# A nanobody against S-(hydroxymethyl)glutathione synthase

The target was S-(hydroxymethyl)glutathione synthase from Pseudoroseomonas cervicalis.

Target sequence: MLTGGCHCGAIRYRAEGRPSHPTLCHCTDCRRSSGAPVVAWFTVATKGFHLLRGAMRYYESSPGVQRGFCDACGCSLSWGQRDGAEIDIATASLDAPEAVPPQDHTWFGSRLPWMQPGDALPRHARERGKGLAE

Starting nanobody sequence: QVKLQESGGGLVQPGESLTLSCAVSVRINDNYFFGWYRQAPGKQREMVASINGDDIMYYLDSVKGRFTVSRDNTKNTVKLQMNSLKPEDTAIYYCNAILIRGITSEEYWGQGTQVTVSS

This is the structural model for those sequences.
Amino acid sequence: MLTGGCHCGAIRYRAEGRPSHPTLCHCTDCRRSSGAPVVAWFTVATKGFHLLRGAMRYYESSPGVQRGFCDACGCSLSWGQRDGAEIDIATASLDAPEAVPPQDHTWFGSRLPWMQPGDALPRHARERGKGLAE
Amino acid sequence: QVKLQESGGGLVQPGESLTLSCAVSVRINDNYFFGWYRQAPGKQREMVASINGDDIMYYLDSVKGRFTVSRDNTKNTVKLQMNSLKPEDTAIYYCNAILIRGITSEEYWGQGTQVTVSS
């Protein structure tokens, strides 16, 4: 069972099922939304995601795409399509984030030049299946 | 140690109602999330309803409008009212609790109670 929440504790969640697509996303939207140079995400089915406490506030970052956050502390928690069957969860918001290590990099073509990963993970220039970056 | 004991299962006819009850062995408050799960033979276990510490409720689409989850913190009970029961609701129903303890959580399960809706 994976659990996590926001910085202030107003939002607590549970993520059931096997996490899929754990990634380090370098895209510009993730950087601006979080204020971080890269964001780790993992994916679960929406029906496996449960709010144990609180409710998210959502920002529509592009048509049909919503980013969930805590409106008390500002912590960014989720990304997904409105009414989508899957939801992406910020890996660093887990109580034990080491349990869901990233398996690749996405949007590596948008990487900040001073972010030099030391891993051998696959590096996708954009989303998966759009070619690997070198 | 939190213990959960379900009751109220049984054999009913289609269209009838049942109330499942989950007795909780400790005082409950807004640090508890409660869920009702069911598992039919040969199928994966699925959450059918839940109520969180802020009384926000979730229902599986196939039971929405027919099932109602509630909690009574003074009686340390959680209930699932099941109306308009159908044969496809036949399953073992489990009470689940998650206690929020700061940045950690503890999960507890009951033993389950059988609900059978005759065809």

However plausible they seem, all structures and binding effects described here were computed, and none was measured.

## Contacts across the three CDR loops

Step 1 changed the binder, numbered sequentially along its chain, from F to M at position 33, D to G at position 54 and I to S at position 56. F33 in CDR1 had rested against target H50 and L52. In CDR2, D54 had hydrogen-bonded to the backbone of target G54, and I56 had lain against that same glycine.

The variant scored far below the starting design, which remained the incumbent, the best design so far and the base for the next step. No reliable binding pose emerged. Losing an aromatic ring and trimming CDR2 probably removed useful surface, but the effects could not be separated.

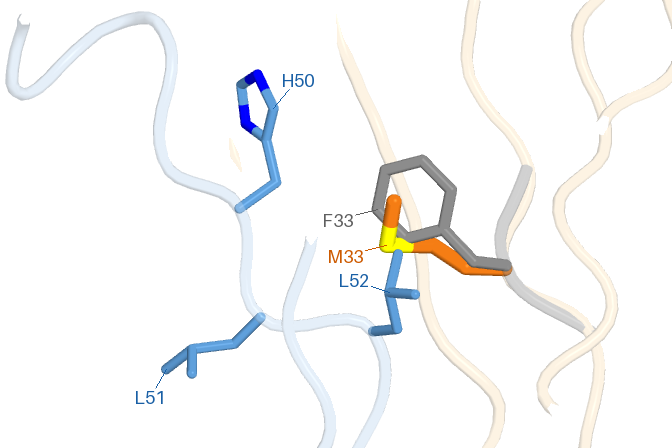
F to M at position 33, overlaid on the earlier pose, with the old side chain gray, the new one orange and target H50, L51 and L52 blue. The close-ups each come from a single predicted structure, whose polar contacts are dashed; a bond that most other predictions lack is treated as absent in the text.

Step 2 tried N to E at position 52 in CDR2. The asparagine had touched target L52 and hydrogen-bonded to the backbone of target L51. Predicted affinity decreased, and the mutation was dropped. The variant's placement was uncertain, but a short, neutral residue may fit beside this target strand more easily than a longer, charged one.

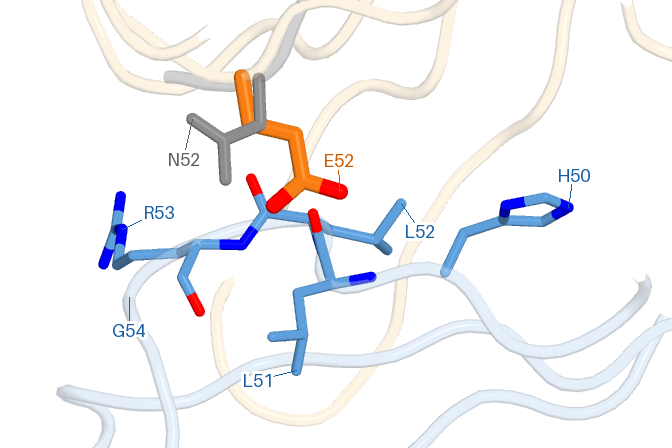
N to E at position 52, overlaid on the earlier pose beside target H50 through G54.

Step 3 turned to CDR3, with E to D at position 107. The glutamate had contacted target M1 and formed a salt bridge with target R14. The change was computed to be highly unfavorable, and the incumbent stayed. There was no dependable pose to inspect. Aspartate keeps the charge but is one methylene shorter, which suggested that reach mattered: a salt bridge needs the charges to be close together.

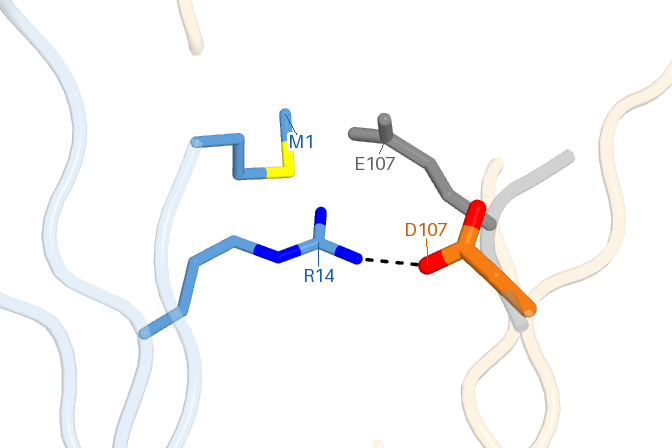
E to D at position 107, with target M1 and R14.

Step 4 combined D to E at position 30, G to K at position 53 and S to R at position 105. Binder D30 had only grazed target R53, while S105 had brushed target T3, R12 and L52. Binder G53 had shared a backbone-to-backbone hydrogen bond with target L52.

This design was expected to be a much weaker binder and was set aside. It could not be placed with confidence. Lysine may have crowded the close approach of the backbones, or the added positive charges may have been repelled by the target's arginines.

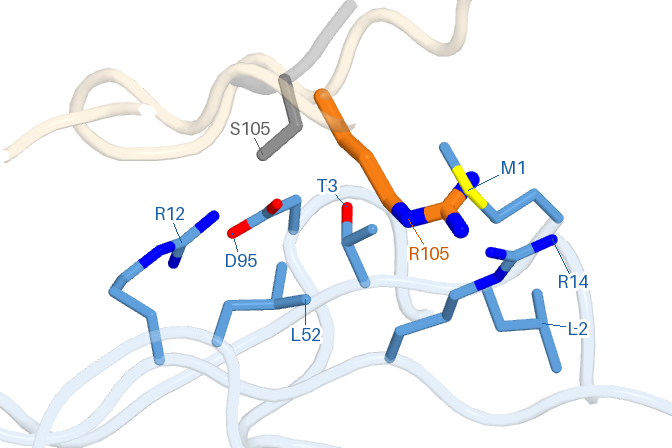
S to R at position 105, overlaid on the earlier pose among target residues including T3, R12 and L52.

Step 5 returned to the asparagine that met target L51 and L52, with N to W at position 52. The predicted effect was strongly negative, so asparagine was retained. No clear pose was found. Taken with the glutamate result, this hinted at limited room, with the bulkier replacement costing more.

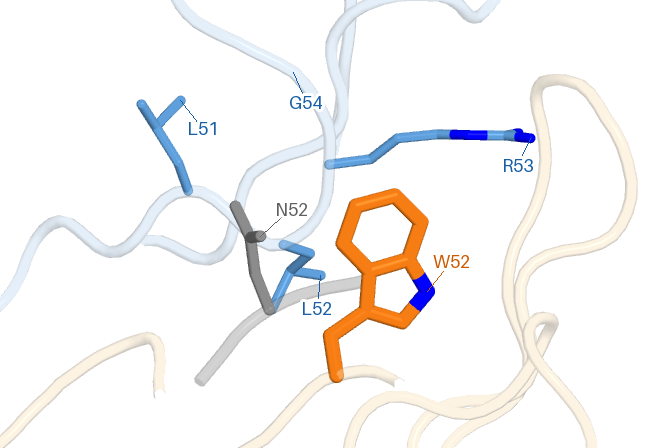
N to W at position 52, with target L51, L52, R53 and G54.

## CDR3 against target M1, R14 and L52

Step 6 introduced D to H at position 30, I to R at position 98 and I to V at position 100. Binder D30 had been at the fringe of target R53. I98 had nestled against target M1, R14 and L52, and I100 against target R12, L52 and R53.

Predicted affinity decreased sharply, and none of the mutations was kept. The binding geometry was unresolved. Placing arginine beside target R14 was a plausible cause, although shortening I100 or removing the acid at position 30 could also have contributed.

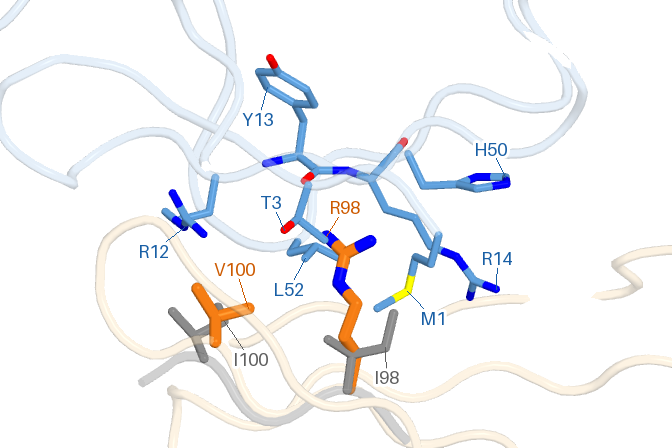
I to R at position 98 and I to V at position 100, overlaid on the earlier pose near target M1, R12, R14 and L52.

Step 7 altered the contact with target M1, R14 and L52 alone, through I to K at position 98. It scored far below the incumbent and was discarded, with no trustworthy pose. Isoleucine's compact, branched hydrocarbon probably fitted this patch in a way that a flexible, charged chain could not. Even an arginine such as target R14 offers a nonpolar stem for packing.

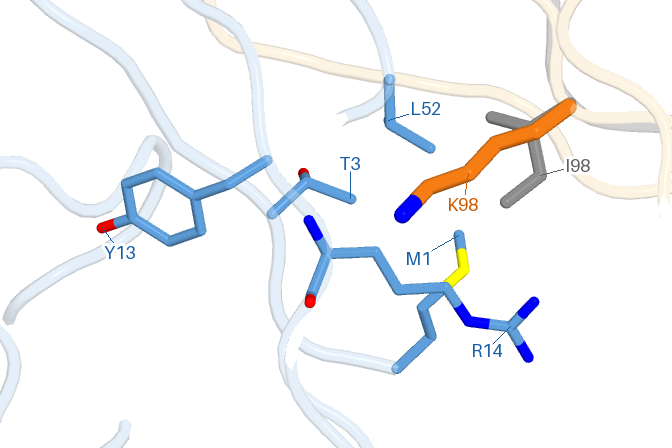
I to K at position 98, overlaid on the earlier pose near target M1, R14 and L52.

Step 8 presented an aromatic ring to the same patch, with I to W at position 98. The result was again expected to bind far more weakly, and isoleucine stayed. Its contacts could not be assigned reliably. Hydrophobicity alone was apparently insufficient, perhaps because the broad, rigid indole exceeded the available space.

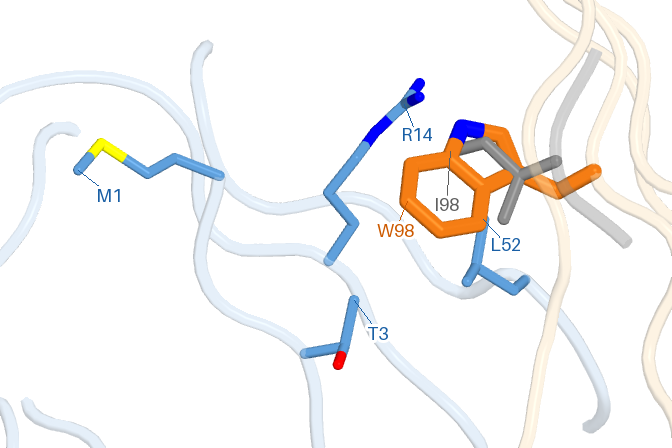
I to W at position 98, with target M1, T3, R14 and L52.

Step 9 replaced that isoleucine with a neutral amide, I to Q at position 98. This too was computed to be very unfavorable and was rejected, its pose left in doubt. Glutamine has neither lysine's charge nor tryptophan's bulk, so the series suggested a need for both nonpolar character and a matching shape.

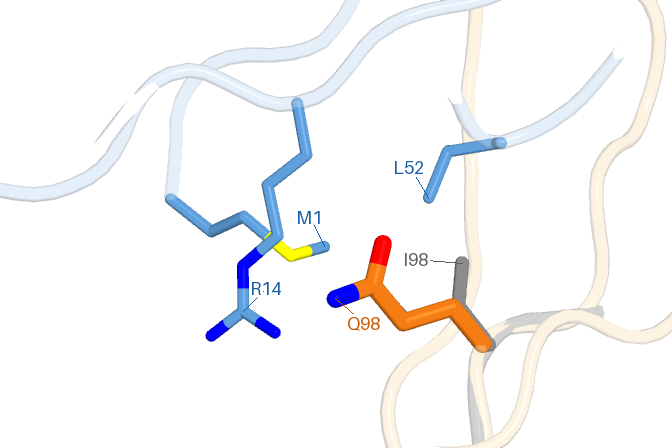
I to Q at position 98, overlaid on the earlier pose with target M1, R14 and L52.

## Contacts with the target's loops

Step 10 made the mutation D to E at position 54, where the binder's aspartate had hydrogen-bonded to the backbone of target G54. Predicted affinity increased, and this design became the incumbent.

E54 kept that bond, and elsewhere binder S105 gained a hydrogen bond to target R12. Meanwhile, binder F33 lost contact with target H50, and binder N52 and G53 lost their hydrogen bonds to the target strand. The longer side chain may have let the nanobody settle differently while still reaching the loop, though these mixed changes did not clearly explain the gain.

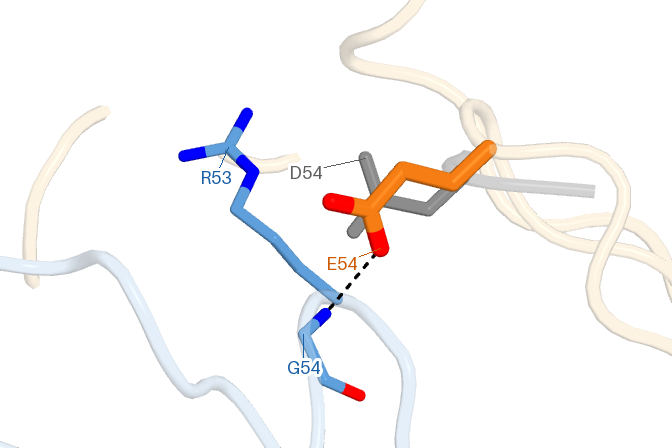
D to E at position 54, with target R53 and G54.

Step 11 tried I to Y at position 103, a CDR3 residue that had made only glancing contact with target R12 and D95. The predicted effect was positive, and Y103 was carried forward alongside E54. The tyrosine hydrogen-bonded to the backbone of target H7. Its length and hydroxyl group likely gave it access to a polar partner that the isoleucine side chain could not use.

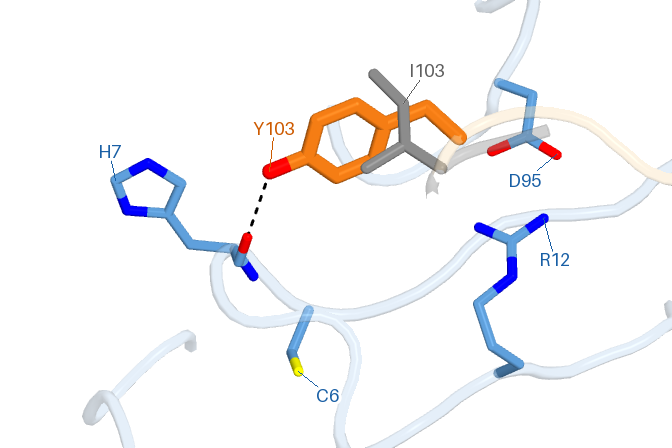
I to Y at position 103, with target C6, H7, R12 and D95.

## Position 33 and the CDR3 loop

Step 12 brought together F to W at position 33, I to T at position 98 and T to S at position 104. In the incumbent, F33 had leaned on target L52, I98 had met target M1, R14 and L52, and T104 had skimmed target R12 and D95.

The combination scored far below the incumbent and was not adopted. No convincing pose resulted. The earlier sensitivity of position 98 made its small, polar replacement the leading suspect, but this step alone could not establish that.

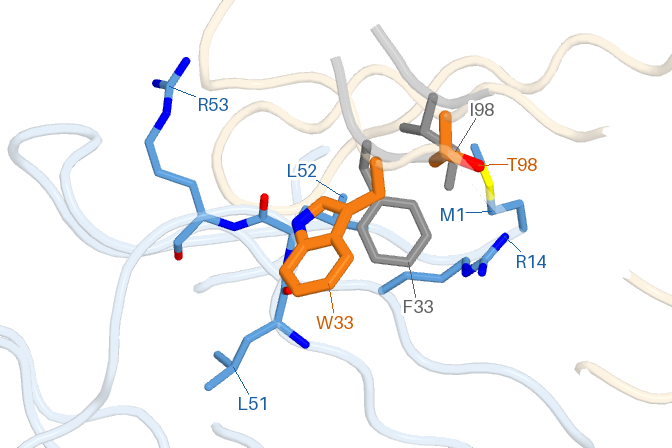
F to W at position 33 and I to T at position 98, overlaid on the earlier pose near target M1, R14 and L52.

Step 13 made the mutations F to W at position 33, D to G at position 55 and T to S at position 104. F33 and T104 had the contacts just described, and binder D55 had no lasting partner on the target. The design was expected to be a stronger binder and became the incumbent, with all three mutations.

W33 now lay against target R14 as well as L52, whereas G55 made no persistent contact and S104 remained marginal. The larger ring offered the most visible explanation, since aromatic faces pair well with arginine, but its contribution was not isolated. The comparison also deepened suspicion of T98 in step 12.

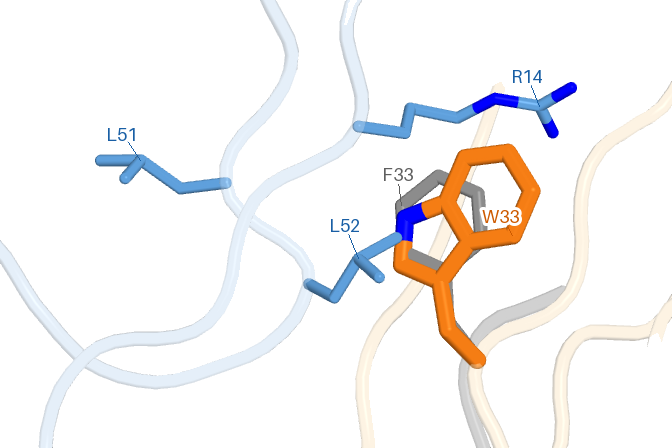
F to W at position 33, with target R14, L51 and L52.

Step 14 combined Y to F at position 32, M to L at position 57 and I to T at position 98. Of the old residues, only I98 had consistently touched the target, at M1, R14 and L52. Predicted affinity decreased steeply, leaving the incumbent in place.

T98 hydrogen-bonded to target R14 and still touched L52, but no longer reached M1. Binder W33 picked up contact with target H50, while F32 and L57 found no stable partners. The new hydrogen bond apparently did not repay the lost nonpolar packing, although indirect effects of the other mutations remained possible.

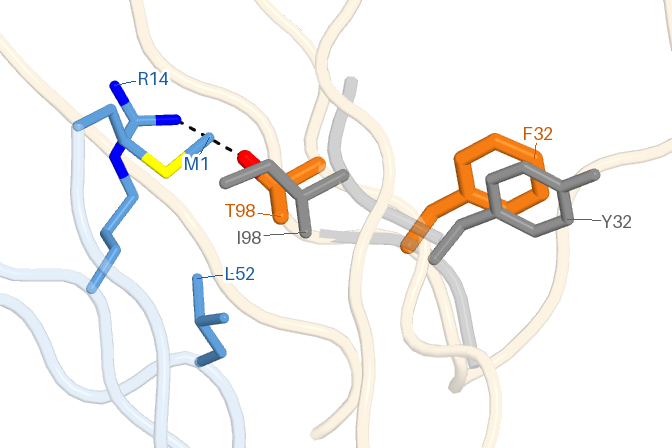
I to T at position 98 and Y to F at position 32, with target M1, R14 and L52.

Step 15 tested W to L at position 33, where the indole had spanned target R14 and L52. The mutation was computed to be strongly unfavorable, and W33 was kept. Leucine reached only target L52, which supported the idea that a broad aromatic surface was valuable here.

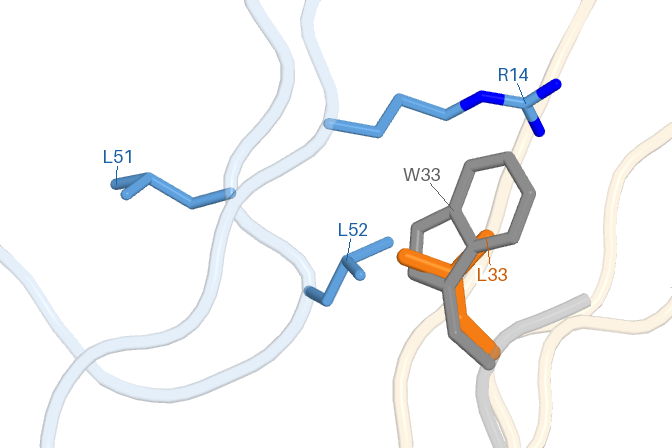
W to L at position 33, with target R14, L51 and L52.

Step 16 changed R to L at position 101, a CDR3 residue with no sustained target contact. Predicted affinity was essentially unchanged, and the incumbent was retained. Leucine did not engage the target either, which probably explained why such a large chemical change mattered so little.

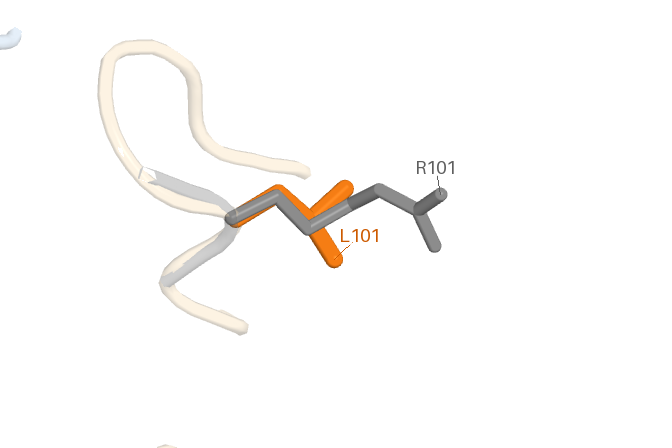
R to L at position 101, with no target residue near enough to be drawn.

## The interface as a whole

The best design overall came from step 13: QVKLQESGGGLVQPGESLTLSCAVSVRINDNYWFGWYRQAPGKQREMVASINGEGIMYYLDSVKGRFTVSRDNTKNTVKLQMNSLKPEDTAIYYCNAILIRGYSSEEYWGQGTQVTVSS

It carried F to W at position 33, D to E at position 54, D to G at position 55, I to Y at position 103 and T to S at position 104. It scored far above the starting design, and its interface was predicted with confidence.

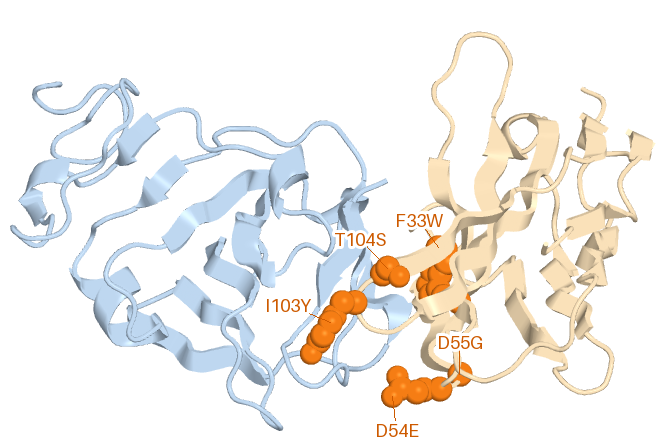
The final complex, with the target pale blue, the binder pale orange and side chains that differ from the start as orange spheres.

The predictions favored a binder that covered target L52 and the neighboring arginines with well-fitted nonpolar side chains: isoleucine at position 98, a large aromatic at position 33 and, less directly tested, isoleucine at position 100. Around that center they favored polar groups with enough reach, namely E107 for target R14, E54 for the backbone of target G54 and Y103 for the backbone of target H7.

Other modelled contacts were never tested individually. Binder Y37 hydrogen-bonded to target R14 and E16, N96 to target R14, N31 to target R53 and S105 to target R12, while binder M47 and Y58 lay against target H50.

The predictions argued against charged, polar or oversized residues at binder position 98, a shorter acid at 107, leucine at 33, and glutamate or tryptophan at 52. More tentatively, they also disfavored adding positive charge opposite this arginine-rich face of the target.